User: The target is the DUF7572 domain-containing protein from Bernalvirus.

Target sequence: MATATRIPDVPGWAPGTQHYNTDDGNTIAVCVDVGPNQDTIGYLNETLTALVGHPIASRHNVIQQPTTIIDCYPDGTVEHLTPMHTFPPGTSHEDALRQAGYQVIT

Starting binder: SLAKELLDILDNNDEAEALRKILEIIYSSKDEAEAALAGLKIAQRFADEKGNPELRERMYNAVRRVPPGNADIVLSMIKDFLEIKLKIVESQ

Folding the sequences together gives this model.
Amino acid sequence: MATATRIPDVPGWAPGTQHYNTDDGNTIAVCVDVGPNQDTIGYLNETLTALVGHPIASRHNVIQQPTTIIDCYPDGTVEHLTPMHTFPPGTSHEDALRQAGYQVIT
Amino acid sequence: SLAKELLDILDNNDEAEALRKILEIIYSSKDEAEAALAGLKIAQRFADEKGNPELRERMYNAVRRVPPGNADIVLSMIKDFLEIKLKIVESQ
């Protein structure tokens, strides 16, 4: 059974994200949607708009997103966004980790 | 990775043809998170090519800030961005 130890939050990730080191040498992000992430989406929209020089359709999805576990590098960057695990919206960090088979170390 | 595949397409085709191929692949993808990240990497390549340090830094930060739980929203914006970019390229 792998263990997961919480590490300090990595800057630049959305609210509701916690990062953990696993005892098999990986870093994972557990993303719980705690509400609309409008600052992050707006920032991306403005950036893409500036890049192409033309308005980009701004679409906000207010439906609570699933809880996910994502493999990441120790600095919190990702090579891909495909979740290792996906759980129903509202699943807590602790419940997601336990359902994924981790023993959570605080 | 899908991002590497799309970047190879961009490098090996004229820009309009590359964008058409990239859009076809993104629209047919069944993995929204993978497609969203690949599209962000393409946008990041375009930001690098602009030669504007502030815009390059903004795009880098945008990629880092987007969590996986918003892949459908990100992918929607990426599709729109690429469609608009293609139209601009085709009008030149």

Reply: All structures and binding effects discussed here are predicted, not measured.

User: What does A33S, in the binder's helix 3, do?

Reply: Predicted binding stays about the same. Ala33 only grazes the target's Leu81 and Thr82, whereas serine rests against Leu81 and hydrogen-bonds to Thr82. The added contacts bring no clear benefit, so the starting design remains the baseline.

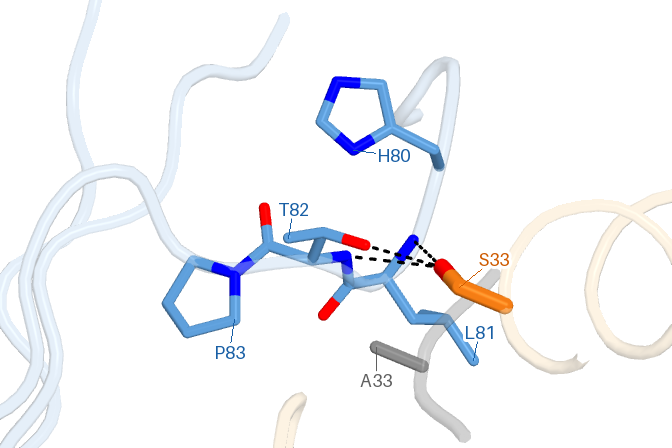
A33S beside target Leu81 and Thr82, with the old side chain gray, the new one orange and target residues blue. In every panel, a dashed line is a polar contact in that particular model; the discussion ignores those that don't recur across predictions.

User: How about L37E/R58S, in helices 3 and 4?

Reply: This candidate is expected to be a weaker binder and is dropped. In the baseline, Leu37 lies against target His80 and Leu81, while Arg58 contacts target Tyr43, forms a salt bridge with Glu46 and hydrogen-bonds to Thr47. Disrupting either patch could hurt, but the candidate cannot be placed reliably on the target.

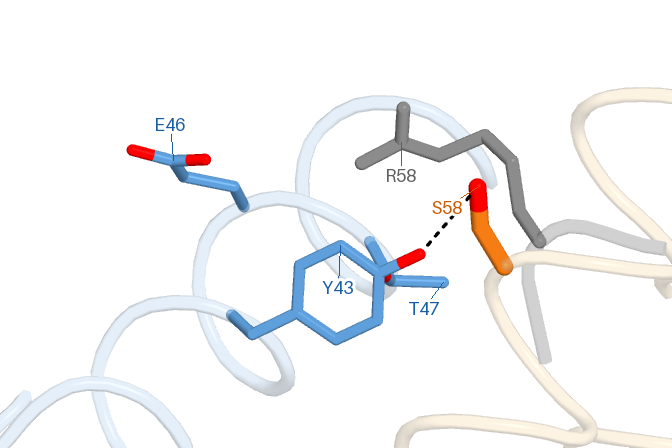
R58S with target Tyr43, Glu46 and Thr47.

User: What happens with A43M/P67T, in helix 3 and the loop after helix 4?

Reply: A stronger binder is expected, and it becomes the baseline. Ala43 scarcely reaches target Leu48, while the longer methionine packs against it, plausibly filling hydrophobic space. Binder position 67 trades contact with target Thr40 for Cys31. The replacements come together, so neither can take the credit alone.

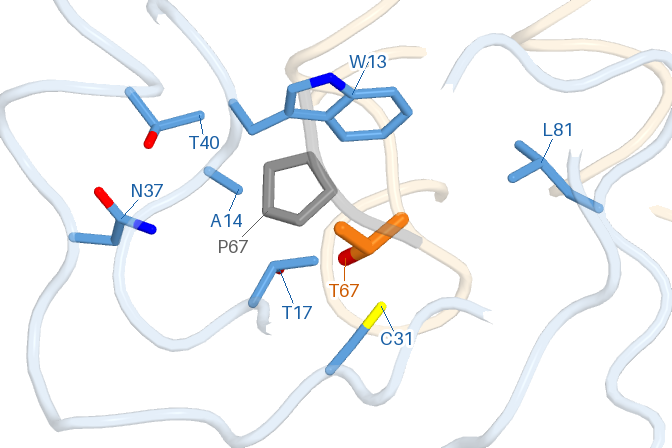
P67T among target residues including Cys31 and Thr40.

User: And R64S, in helix 4?

Reply: It is expected to be a much weaker binder, so Arg64 stays. In the baseline, that arginine lies against target Trp13, and with serine there is no dependable model of the complex. Serine may simply be too short to reach this target loop.

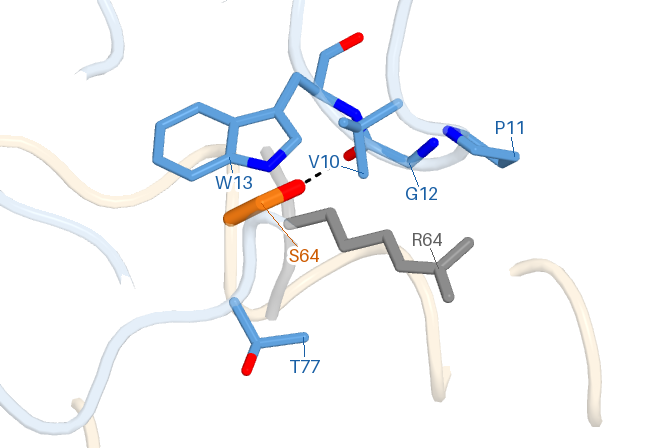
R64S near target Pro11, Gly12, Trp13 and Thr77.

User: What comes of R58Y/G69N, in helix 4 and the following loop?

Reply: The prediction is a far weaker binder, and neither replacement is kept. Tyrosine cannot reproduce Arg58's salt bridge to target Glu46. Gly69 only brushes target Asn61 and Gln65, but may allow a loop shape that asparagine disfavors. Both ideas are tentative, since the candidate's bound arrangement is uncertain.

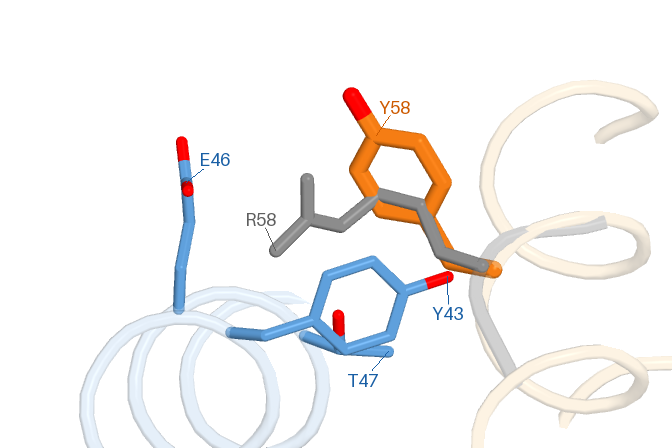
R58Y alongside target Tyr43, Glu46 and Thr47.

User: How does A33G fare?

Reply: This one is expected to be a stronger binder, and Gly33 joins the baseline. Ala33 now rests on target Leu81, and removing its methyl group leaves only a glancing contact. The contacts do not explain the gain, though glycine might let helix 3 settle more comfortably beside that loop.

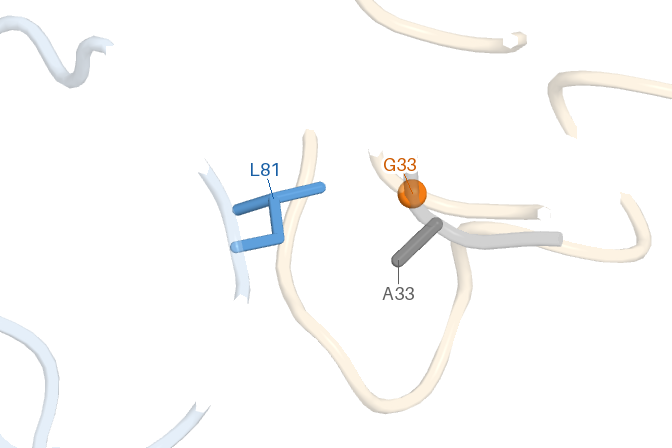
A33G next to target Leu81.

User: What about L37A/R65K, in helices 3 and 4?

Reply: Expected binding is essentially unchanged, and the baseline stands. Ala37 keeps contact with target His80 but gives up Val78 and Leu81, while Lys65 meets target Thr40 and Tyr43 as arginine does. New hydrogen bonds, including a backbone link from binder Gly33 to target Leu81, may offset the lost packing.

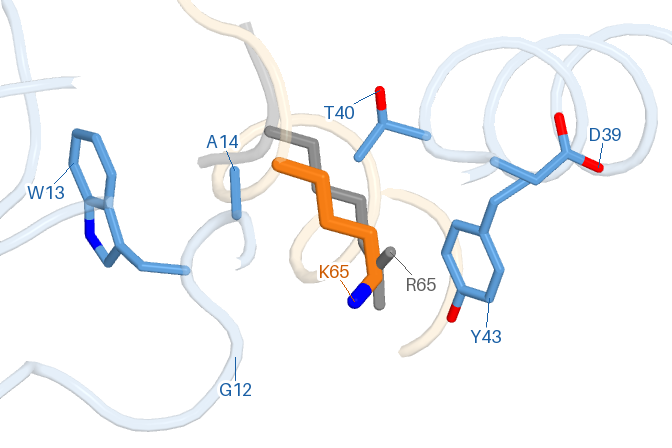
R65K with target residues including Thr40 and Tyr43.

User: What is the effect of A47D/P68L, in helix 3 and the loop after helix 4?

Reply: A much weaker binder is expected, so both are discarded. Ala47 sits against target Leu51, and Pro68 nestles among target Thr68, Ile70, Leu81 and Pro83. No trustworthy complex emerges for the candidate. Aspartate may put charge against a hydrophobic surface, and leucine may sacrifice proline's fit and rigidity.

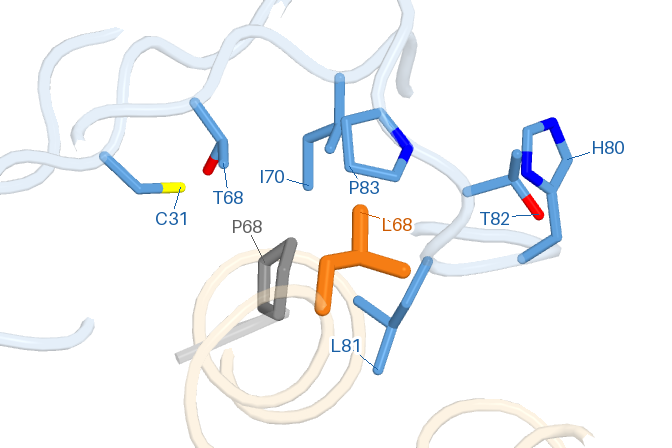
P68L laid onto the earlier design's pose, with target Thr68, Ile70, Leu81 and Pro83.

User: And R58M?

Reply: It is predicted to bind about as well as the baseline, which keeps Arg58. Methionine loses the salt bridge to target Glu46 and the hydrogen bond to Thr47, but packs against both residues and retains a backbone hydrogen bond to Tyr43. This suggests that a long, flexible side chain can serve here without a charge.

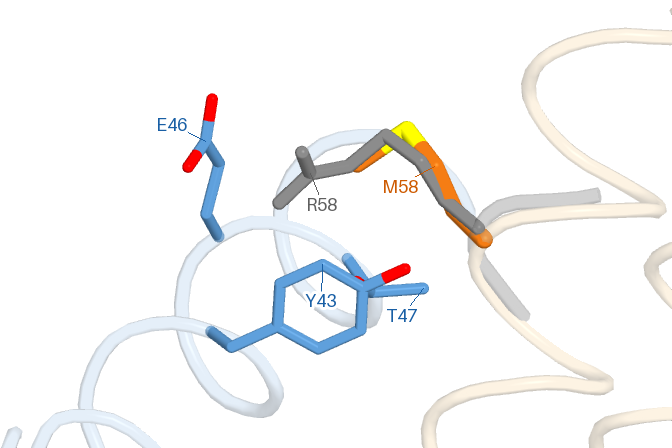
R58M beside target Tyr43, Glu46 and Thr47.

User: What does N61D/R65M do in helix 4?

Reply: The pair is expected to make a stronger binder and is carried forward. Met65 keeps arginine's contacts with target Thr40 and Tyr43 and adds Gly12, while Asp61 largely withdraws from asparagine's contact with Tyr43. A nonpolar chain may suit the aromatic ring, or reduced positive charge may help, but the contributions cannot be separated.

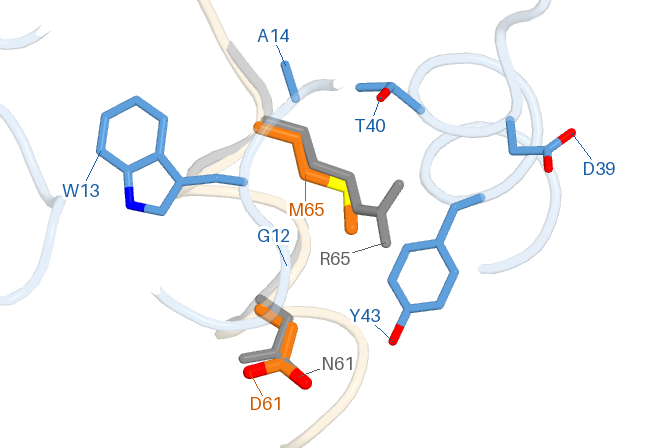
N61D/R65M near target Gly12, Thr40 and Tyr43.

User: How about N70Q/S76A, in the connecting loop and helix 5?

Reply: This candidate is expected to be a far weaker binder and is set aside. Asn70 only skims target Thr40 and Ile41, whereas glutamine hydrogen-bonds to the former and presses on the latter. Ala76 loses serine's hydrogen bond to target Arg59 and most of its contact there. Either replacement could be responsible.

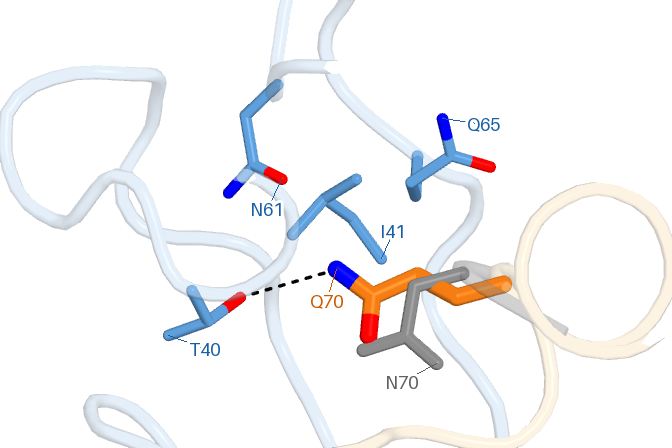
N70Q with target Thr40, Ile41, Asn61 and Gln65.

User: What happens with M59Y/A62Y, both in helix 4?

Reply: A much weaker binder is predicted, leaving the baseline as it is. Met59 covers target Thr47 and Leu48, but Tyr59 finds no consistent partner. Tyr62 retains alanine's contacts with target Tyr43 and Leu44 and adds hydrogen bonds to Thr47 and the Tyr43 backbone. The bulky rings may disturb the close fit between binder and target helices.

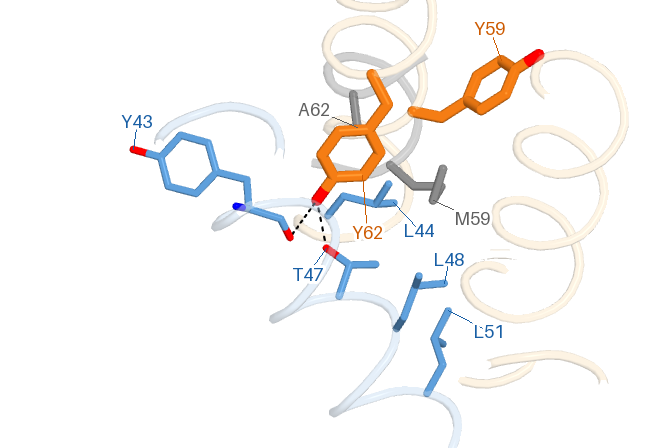
M59Y/A62Y with target Tyr43, Leu44, Thr47, Leu48 and Leu51.

User: And M65F/K85W, in helices 4 and 5?

Reply: It is expected to be a weaker binder and is not adopted. Phe65 adds target Trp13 to methionine's contacts, but Trp85 hardly reaches target Val52, where lysine packs. Binder Lys50 also loses its hold on target Leu51. Losses at this end of the target helix may outweigh the new aromatic contact.

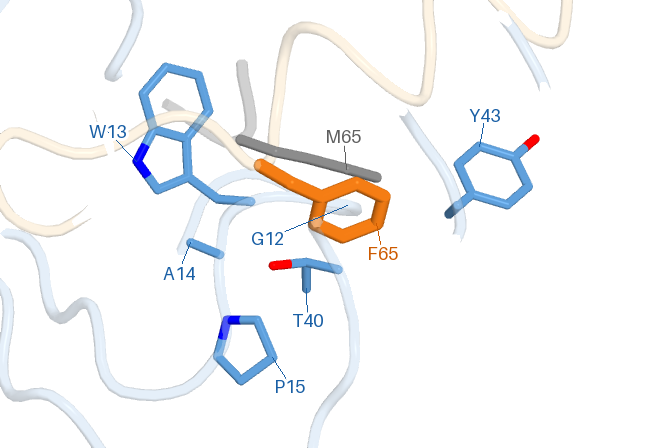
M65F among target Gly12, Trp13, Thr40 and Tyr43.

User: What does L37H give?

Reply: The expectation is a weaker binder, so Leu37 remains. Leucine contacts target Val78, His80 and Leu81. Histidine lies against Glu79, His80 and Leu81 and hydrogen-bonds to the backbone of Val78 and Glu79. Those bonds may not repay the cost of taking a polar ring out of water, and binder Arg64 also loses contact with target Thr77.

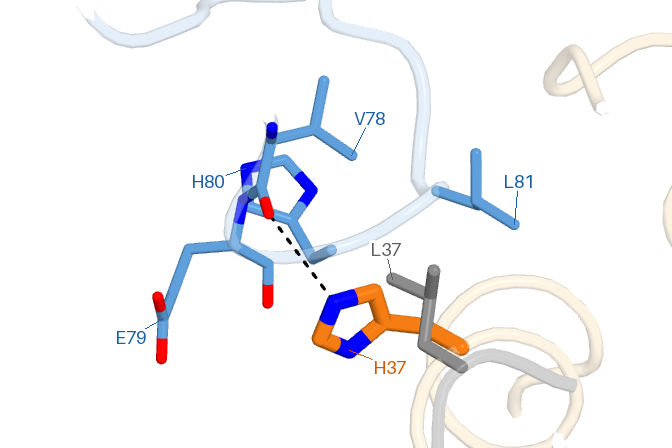
L37H beside target Val78, Glu79, His80 and Leu81.

User: What about N70Q alone?

Reply: It is expected to be a much weaker binder, and Asn70 is retained. Glutamine again hydrogen-bonds to target Thr40 and meets Ile41, while binder Arg64, Met65 and Ile73 lose contact with target Thr77, Gly12 and His60, respectively. The longer side chain may nudge the binder out of position. This replacement is enough to produce a large predicted loss without S76A.

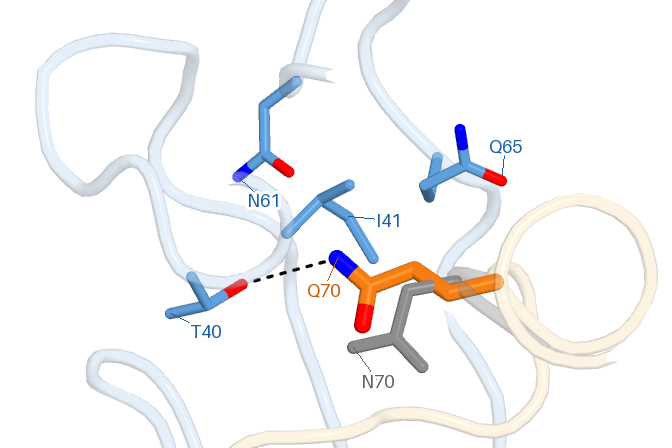
N70Q near target Thr40, Ile41, Asn61 and Gln65.

User: How does D80E, in helix 5, compare?

Reply: No real change in binding is expected, and the baseline keeps Asp80. Aspartate forms a salt bridge with target Arg59, whereas glutamate rests on target Ile56 and Ala57 and hydrogen-bonds to the Ala57 backbone. The exchange appears roughly even.

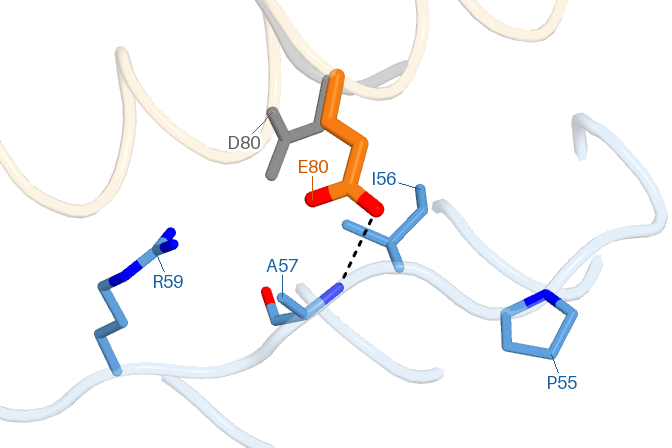
D80E with target Ile56, Ala57 and Arg59.

User: And G33S/A62L, in helices 3 and 4?

Reply: This is expected to be a far weaker binder, so the baseline holds. Ser33 restores contact with target Leu81, and Leu62 reaches target Thr47 as well as Tyr43 and Leu44. However, binder Leu37 loses target Leu81, and binder Phe46 loses target Leu51. Bulk at position 62 may wedge the helices apart, as tyrosine might, though giving up Gly33 probably contributes too.

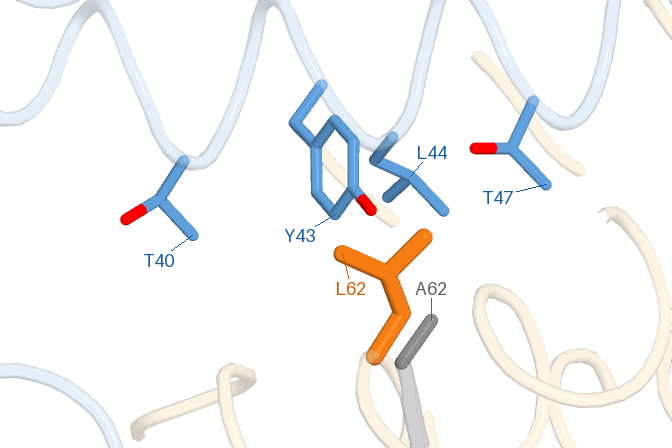
A62L beside target Thr40, Tyr43, Leu44 and Thr47.

User: Which design is best overall?

Reply: The baseline carrying A33G/A43M/N61D/R65M/P67T is expected to be a much stronger binder than the starting design, and its interface is modelled with confidence.

Final sequence: SLAKELLDILDNNDEAEALRKILEIIYSSKDEGEAALAGLKIMQRFADEKGNPELRERMYDAVRMVTPGNADIVLSMIKDFLEIKLKIVESQ

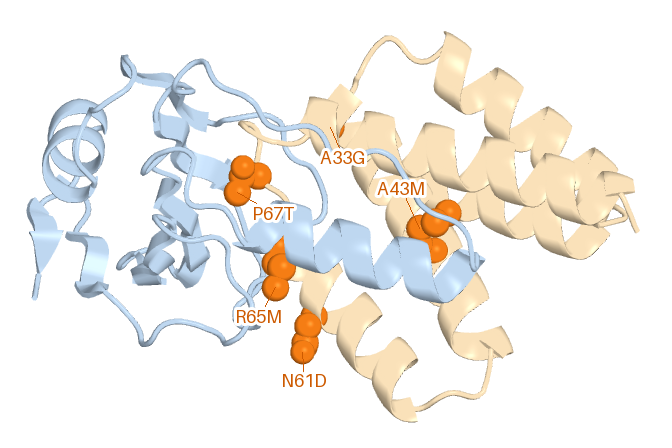
The final complex, with the target pale blue, the binder pale orange and side chains that differ from the start as orange spheres.

User: What does this target want from a binder?

Reply: The predictions favor nonpolar coverage of the target helix bearing Ile41, Leu44, Leu48, Leu51 and Val52, supplied by binder residues such as Met43, Phe46, Met59, Met77 and Phe81. Around it, they favor binder Leu37 and Pro68 against the target's Leu81 loop, with glycine at binder position 33, and the long Arg64 reaching target Pro11 and Thr77. Binder Met43 with Thr67, and Asp61 with Met65, are supported only as pairs.

Binder position 58 accepts arginine or methionine, and position 80 accepts either acidic residue. The predictions argue against shortening Arg64 to serine, lengthening Asn70 to glutamine or putting histidine at 37. Less certainly, because those replacements come in pairs, they disfavor bulk at 62, tyrosine at 59, charge at 47 and loss of Pro68. Overall, they favor preserving the fit of the whole interface over adding local hydrogen bonds.